# Side-chain swaps in a minibinder against a Cyanobium usitatum HTH protein

Our target was an HTH domain-containing protein from Cyanobium usitatum, possibly just one domain of it: MDFRKLCSALRLLETQGGDARIADAQIIALLMERGPQTYEQLCSHLALSNSAVSRTVQRLSAINRKGKPGFGLVAVERDPREGRRYLALLSQRGRVFLDGIEAS

We started from this 66-residue minibinder: MGEETVESIVEDIERYLREQLGEDAAREFREIVKELRRENKDGDDLNALAIKILKAGLRIVEENQQ

Folding the sequences together gives this model.
């Protein structure tokens, strides 16, 4: 895990007004470092359970089940190479905010 | 969150500090981590501990850039 990306992720989360959790920062930092990742890859790279990854990705998602804005920093899309798998990736909003954090 | 997650974060930061700033910085970080873990035995959650550890690593980097 890249230390500087982990710090940038934590700073971003702190600007969002919520309680930052280390798993939130770890997932963001890994996506900054490696790009889109499957849930299995997130579990393997971070030594997190499937349920922990799923809950964290949901916390970071753009829109919750009730149609309200979430953090909007991570998106989930179907893997174009393997349509039965999903990829977590930084959302466009997440990349814009990270660019701002790293430029300041 | 488990203790293994905290240890993984410590190892990653220690490796970064050793590679970028040398053994003295890595040793300083380990001593700070020992102190933070000792303080956490009084009931702090592991999430809070991990964030304190990360911020300690960042402080060492910032001090070595002056």
């Amino acid at each position: 895990m890249d230390f500087r990306k982990l710090c940038s992720a934590l700073r971003l989360l702190e600007t969002q007004g919520g309680d930052a959790r280390i798993a939130d920062a770890q997932i963001i930092a890994l996506l900054m470092e490696r790009g889109p990742q499957t849930y299995e890859q997130l579990c393997s790279h971070l030594a997190l359970s499937n349920s922990a990854v799923s809950r964290t990705v949901q916390r970071l998602s753009a829109i919750n089940r009730k149609g309200k804005p979430g953090f909007g920093l991570v998106a989930v899309e179907r893997d174009p190479r393997e349509g039965r798998r999903y990829l977590a990736l930084l959302s466009q909003r997440g990349r814009v905010f990270l660019d701002g954090i790293e430029a300041s | 969150m488990g203790e293994e997650t905290v240890e993984s974060i410590v190892e990653d930061i220690e490796r970064y500090l050793r590679e970028q700033l040398g053994e003295d910085a890595a040793r300083e970080f380990r001593e700070i981590v020992k102190e933070l873990r000792r303080e956490n035995k009084d009931g702090d959650d592991l999430n809070a501990l991990a964030i304190k550890i990360l911020k300690a690593g960042l402080r060492i980097v910032e001090e070595n850039q002056q």

The site centred on a target helix bearing Phe3, Arg4, Leu6, Cys7, Leu10 and Glu14, together with nearby Arg21 and Ile22. The binder faced it with helices 1 and 3, and every swap you will see was made in the binder. All structures and outcomes were computed rather than measured, so each statement about binding is a prediction from a modelled interface.

## Step 1: p.Ala50Leu

With p.Ala50Leu, modelled binding moved downward from the starting design. On binder helix 3, leucine lay against the target's Ile22, as alanine had. Binder Leu58 picked up target Arg11, but binder Ile9 lost Ile22. Perhaps the larger side chain crowded a spot that a methyl group already filled.

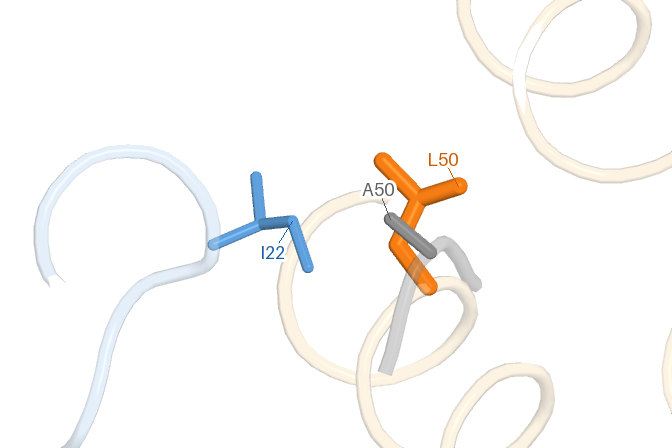
Here is p.Ala50Leu beside target Ile22, with the old side chain gray, the new one orange and target residues blue. These views use one predicted model apiece and draw its polar contacts as dashes; only those that persist from model to model count as bonds in the text.

## Step 2: p.Ala50Glu and p.Leu58Ile

After p.Ala50Glu and p.Leu58Ile, the predicted interface was plausibly less stable than the starting one. Both helix 3 positions kept their target partners, Ile22 and Cys7 respectively, while the binder's Met1 left Ile22. A carboxylate is a poor match for an isoleucine surface, though either swap could have been responsible.

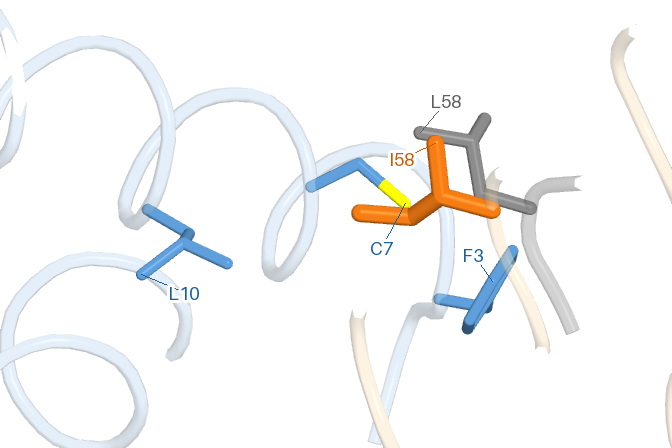
The p.Leu58Ile swap is shown with target Phe3, Cys7 and Leu10.

## Step 3: p.Leu54Phe

The p.Leu54Phe change sharply decreased predicted affinity. The original leucine sat in the middle of helix 3's binding face, among the target's Phe3, Leu6, Cys7 and Leu10. With phenylalanine, the model could not place the binder reliably. Both residues are hydrophobic, so I would suspect the bulk and shape of the rigid ring.

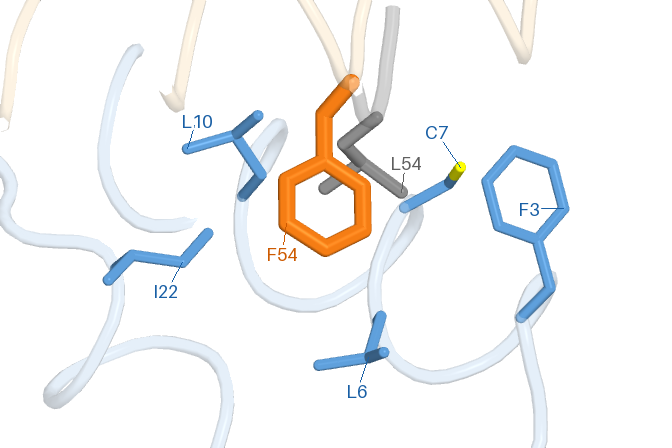
This view shows p.Leu54Phe among target Phe3, Leu6, Cys7, Leu10 and Ile22.

## Step 4: p.Asn47Asp and p.Ala50Leu

Per the model, p.Asn47Asp with p.Ala50Leu lowered binding relative to the best design so far, still our starting sequence. Like asparagine, the binder's Asp47 leaned on target Arg21 and hydrogen-bonded to the backbone of Ile22, and it now packed against Ile22 too. Leu50 kept that same partner, but binder Ile9 lost it, and binder Val61 lost target Phe3. Since the leucine had already cost something alone, we could not blame the aspartate.

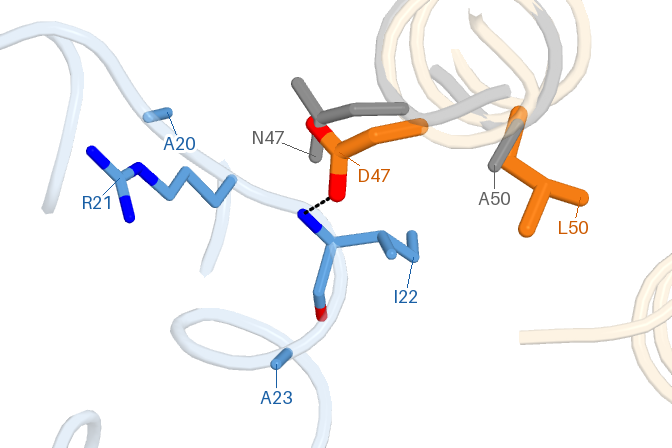
The p.Asn47Asp and p.Ala50Leu swaps appear beside target Ala20, Arg21, Ile22 and Ala23.

## Step 5: p.Tyr16Leu

After p.Tyr16Leu, the modelled interface was plausibly less stable. From binder helix 1, tyrosine had rested against the target's Phe3 and Arg4, whereas the leucine variant had no dependable placement. An aromatic ring offers a broad face to both a phenyl group and an arginine, which leucine probably could not reproduce.

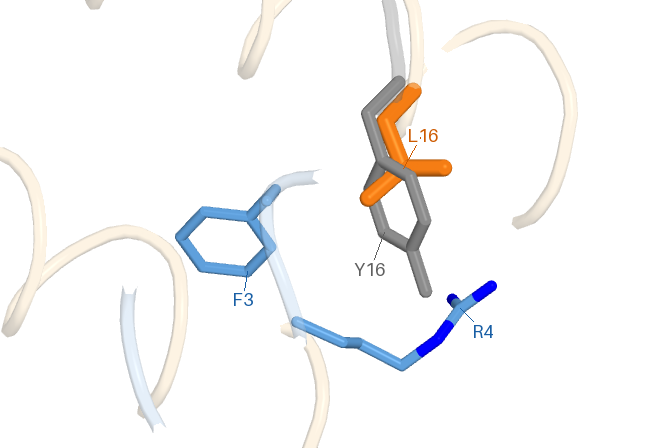
Here p.Tyr16Leu is drawn with target Phe3 and Arg4.

## Step 6: p.Tyr16Gly and p.Val61Ile

Together, p.Tyr16Gly and p.Val61Ile reduced the binder's expected affinity. Glycine gave up tyrosine's hold on target Phe3 and Arg4 and found no lasting replacement. On helix 3, isoleucine touched Phe3 just as valine had. The missing ring was the likelier cause, and glycine also tends to loosen helices, but the swaps were not separated.

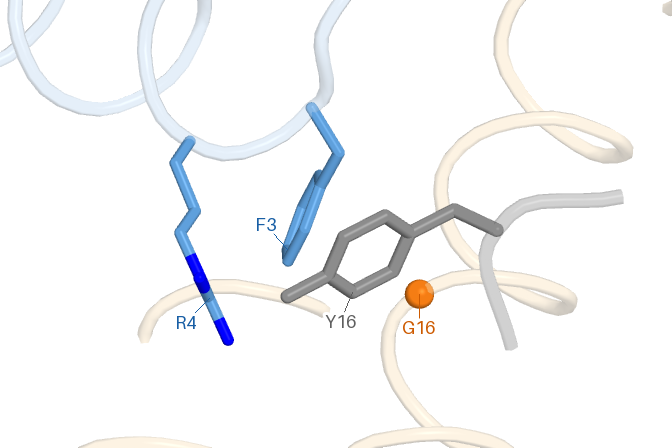
We see p.Tyr16Gly opposite target Phe3 and Arg4.

## Step 7: p.Ala50Asn

With p.Ala50Asn, computed binding fell below that of the best design so far. Asparagine still met the target's Ile22, while binder Val61 slipped off target Phe3. A polar amide had now fared poorly here, as had hydrophobic leucine, suggesting that size was their shared problem.

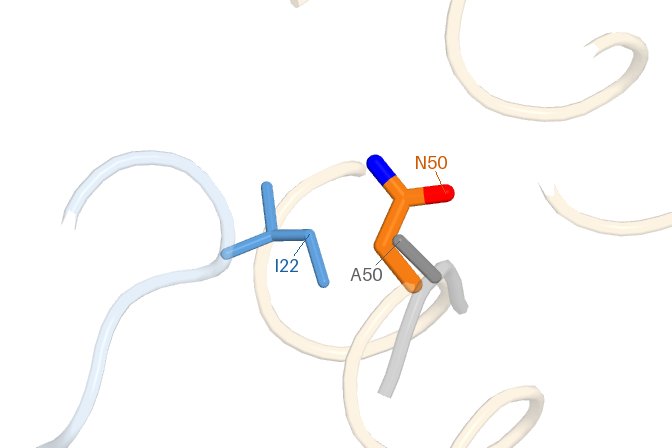
The p.Ala50Asn swap is shown next to target Ile22.

## Step 8: p.Asp12Trp and p.Lys55Met

The interface after p.Asp12Trp and p.Lys55Met was predicted to be far less stable. Binder Asp12, on helix 1, had only grazed the target's Met1. Binder Lys55, on helix 3, had lain along target Leu10 and formed a salt bridge with Glu14. The variant had no trustworthy binding position. Methionine cannot make that bridge, and tryptophan may have been too bulky, so there were two suspects.

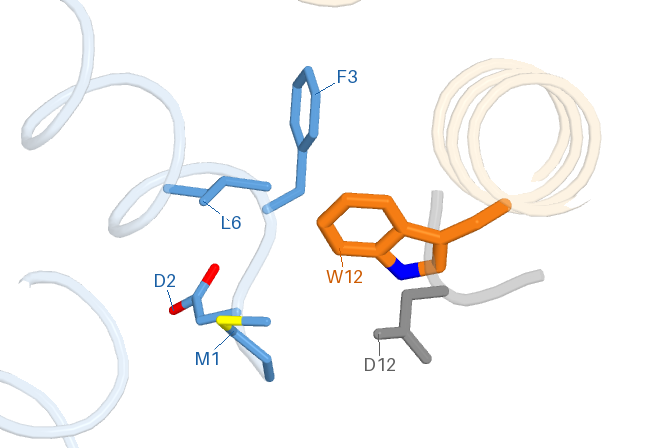
This view shows p.Asp12Trp near target Met1, Asp2, Phe3 and Leu6.

## Step 9: p.Ala50Phe and p.Leu54Pro

Combining p.Ala50Phe and p.Leu54Pro greatly decreased predicted affinity. The original residues had covered target Ile22 and the patch from Phe3 to Leu10, and without them no convincing complex emerged. Proline lacks the backbone hydrogen that a helix needs, so it may have distorted helix 3, while phenylalanine may have added crowding.

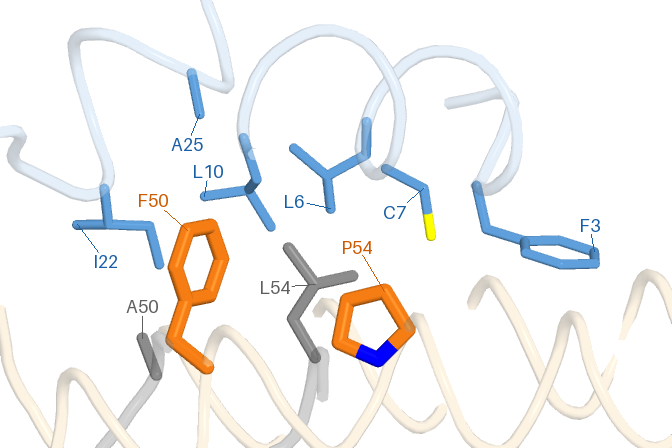
Here p.Leu54Pro and p.Ala50Phe face target Phe3, Leu6, Cys7, Leu10, Ile22 and Ala25.

## Step 10: p.Asp12Ala and p.Leu54Lys

Per the model, p.Asp12Ala with p.Leu54Lys sent binding far downward. The binder's placement became uncertain, leaving no new contacts to interpret. Its Asp12 had merely brushed target Met1, whereas its Leu54 had nestled among Phe3, Leu6, Cys7 and Leu10. Burying a charge in that hydrophobic patch seemed the more probable cause.

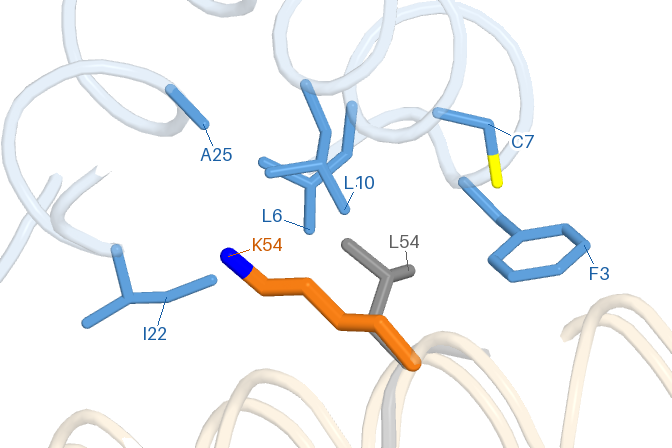
The p.Leu54Lys swap is laid onto the earlier design's pose, among target Phe3, Leu6, Cys7, Leu10 and Ile22.

## Step 11: p.Asp12Val

After p.Asp12Val, the modelled interface was plausibly more stable, and this became the best design so far. Where aspartate had skimmed the target's Met1, valine packed against its Phe3. Binder Ile9 also reached target Gln26. This swap came alone, so it earned the credit, probably by putting a compact hydrophobic group beside the phenyl ring in place of a charge.

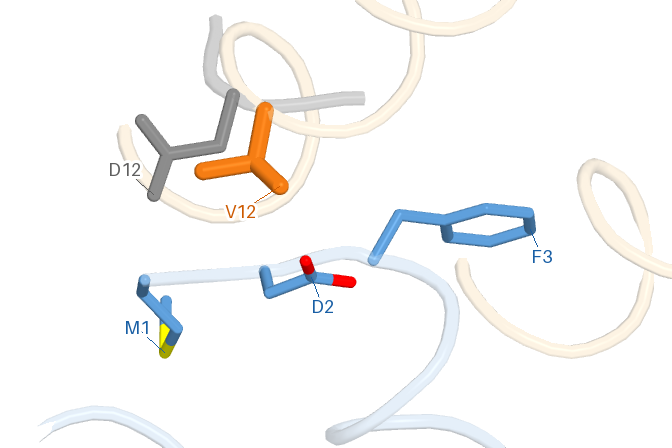
We see p.Asp12Val with target Met1, Asp2 and Phe3.

## Step 12: p.Tyr16Phe and p.Ala50Trp

Added to the Val12 design, p.Tyr16Phe and p.Ala50Trp decreased expected affinity. Phenylalanine preserved tyrosine's contacts with target Phe3 and Arg4. Tryptophan spread beyond target Ile22 to Leu10, Ala20, Arg21 and Ala25, and binder Thr5 also reached Ile22.

But look at what was lost: binder Asn47's hydrogen bond to the Ile22 backbone, binder Ile51's packing on Ile22, and binder Ile9's contact with target Gln26. The large ring may have gained its reach by displacing its neighbours, although the missing tyrosine hydroxyl could also have mattered.

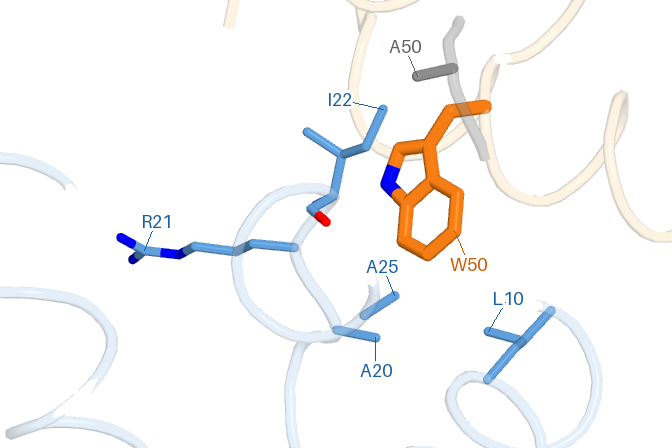
Here p.Ala50Trp is drawn with target Leu10, Ala20, Arg21, Ile22 and Ala25.

## Step 13: p.Ile51Lys and p.Gly57Arg

With p.Ile51Lys and p.Gly57Arg, modelled binding dropped far below the best design so far. On binder helix 3, Ile51 had rested on target Arg21 and Ile22, and Gly57 had lightly touched Phe3. The variant could not be positioned with confidence. Lysine brought positive charge toward an arginine, and the new arginine needed much more room than glycine, so either might have disrupted the fit.

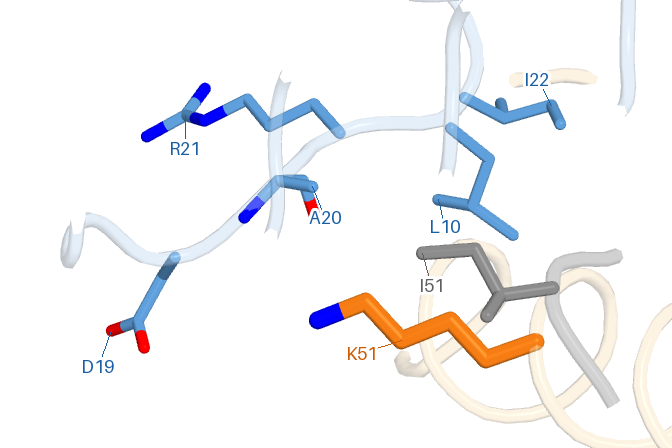
The p.Ile51Lys swap is laid onto the earlier design's pose, near target Leu10, Asp19, Ala20, Arg21 and Ile22.

## Step 14: p.Leu58Glu and p.Gln65Glu

After p.Leu58Glu and p.Gln65Glu, the predicted interface was plausibly more stable, and both swaps joined Val12 in the best design so far. Binder Glu58 kept leucine's contact with target Cys7. Farther along helix 3, Glu65 just reached target Arg4, where glutamine had had no consistent partner. Binder Glu62, however, lost a salt bridge with target Arg11.

These contacts did not readily explain the gain. Extra negative charge near the target's arginines may have helped, but neither swap was tried alone.

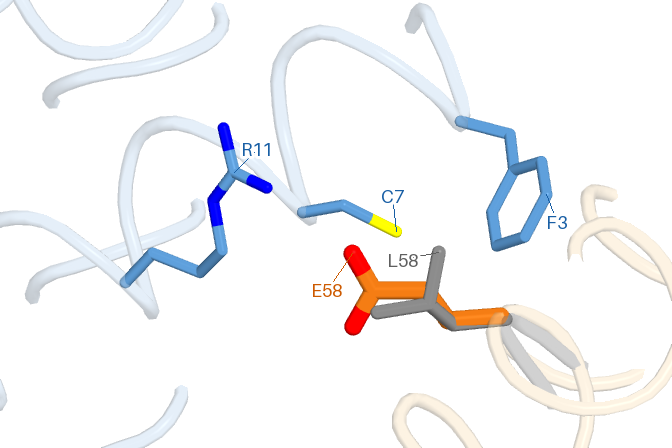
This view shows p.Leu58Glu with target Phe3, Cys7 and Arg11.

## Step 15: p.Ile13Lys and p.Leu54Ile

The p.Ile13Lys and p.Leu54Ile changes steeply decreased predicted affinity. Both original residues had pressed on the target's Phe3, from helices 1 and 3, and the model found no reliable arrangement for the variant. Lysine introduced a charge beside that ring, while isoleucine moved leucine's branch closer to the backbone. We could not tell how much each contributed.

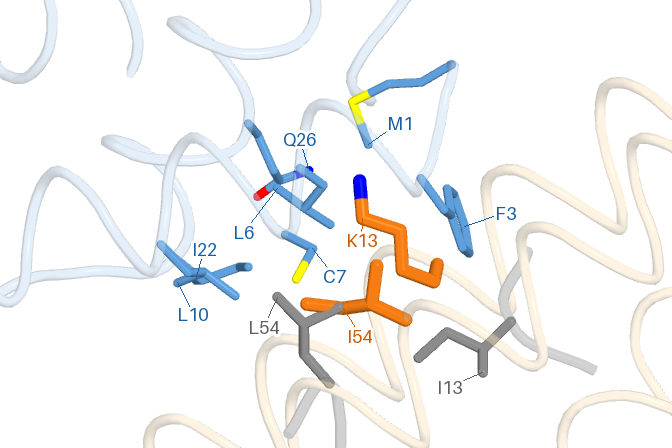
Here p.Leu54Ile and p.Ile13Lys appear with target Met1, Phe3, Leu6, Cys7, Leu10, Ile22 and Gln26.

## Step 16: p.Met1Ser and p.Leu54Met

Per the model, p.Met1Ser with p.Leu54Met moved binding neither clearly up nor down, so we kept the best design so far. At the binder's loose amino terminus, serine grazed target Ala47, where methionine had held no stable contact. Binder Met54 retained target Phe3, Leu6 and Cys7 but not Leu10. Binder Lys55 also lost Leu10, and binder Val61 lost Phe3. Being flexible, hydrophobic and near leucine's size, methionine could apparently adapt to the patch.

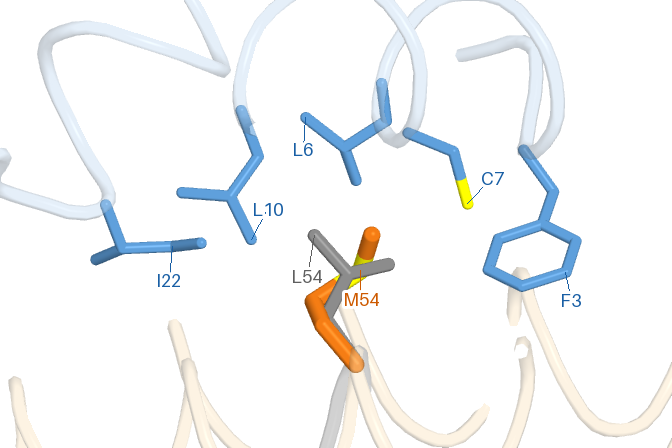
The p.Leu54Met swap is shown among target Phe3, Leu6, Cys7, Leu10 and Ile22.

## Step 17: p.Val12Ile and p.Ile13Thr

After p.Val12Ile and p.Ile13Thr, the computed interface was plausibly more stable, and both swaps were kept. Binder Ile12 retained valine's contact with target Phe3 and extended to target Met1, while Thr13 stayed against Phe3 as isoleucine had. Elsewhere, binder Thr5 gained target Ile22, binder Glu62 recovered its salt bridge with target Arg11, and binder Leu54 lost target Leu10. Enlarging one side chain while shrinking its neighbour may have improved the fit around Phe3, but the credit belonged to the pair.

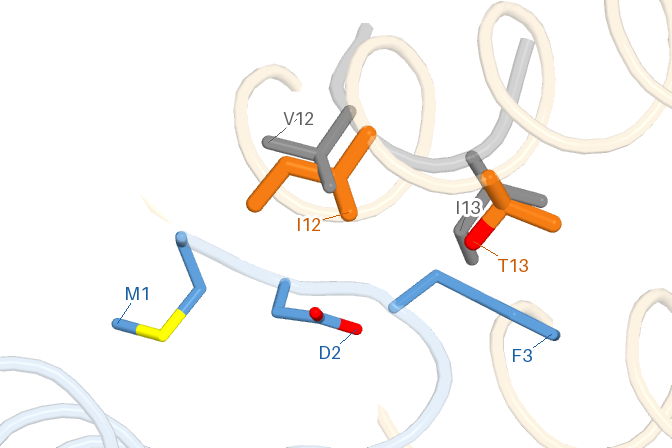
We see p.Val12Ile and p.Ile13Thr beside target Met1, Asp2 and Phe3.

## The resulting design and what the target wants

That step gave the best design overall, carrying p.Asp12Ile, p.Ile13Thr, p.Leu58Glu and p.Gln65Glu relative to the start. Its interface was modelled with confidence, and it was predicted to bind far better than the starting design.

Here is its sequence: MGEETVESIVEITERYLREQLGEDAAREFREIVKELRRENKDGDDLNALAIKILKAGERIVEENEQ

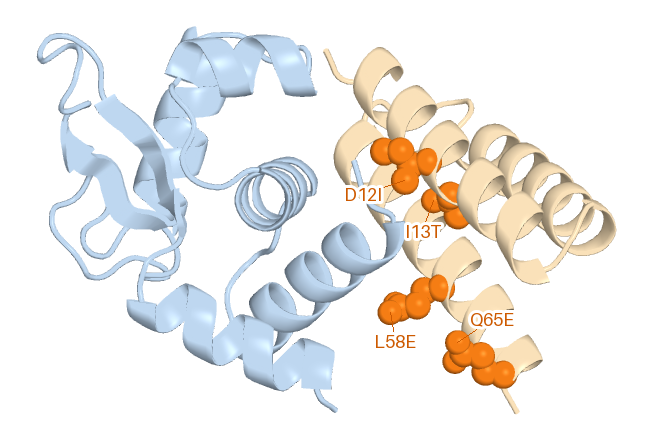
The whole final complex shows the target in pale blue, the binder in pale orange, and side chains that differ from the start as orange spheres.

So what did the predictions favor? First, they favored a close, mostly hydrophobic fit around the target's Phe3, supplied by binder positions 12, 13, 16, 54 and 61. Valine or isoleucine suited position 12, with threonine at 13 alongside the isoleucine. Position 16 appeared to need an aromatic ring against target Phe3 and Arg4, and tyrosine was the best supported. Position 54, which also covered target Leu6 and Cys7, suited leucine and seemed to tolerate methionine.

Second, they favored a small residue at binder position 50, facing target Ile22. Every design with something larger than alanine there fared worse. Beside it, the final design retained Ile51's packing and Asn47's hydrogen bond to the target backbone.

Third, they favored complementary charges around that core. In the final model, binder Lys55 paired with target Glu14, and binder Glu58 and Glu62 both paired with target Arg11, though no bridge was tested alone.

The predictions argued against bulk at binder position 50, losing the ring at 16, and phenylalanine at 54. With less certainty, because these swaps came in pairs, they also argued against proline or isoleucine at 54, tryptophan at 12, methionine at 55, and positive charges at 13, 51, 54 or 57.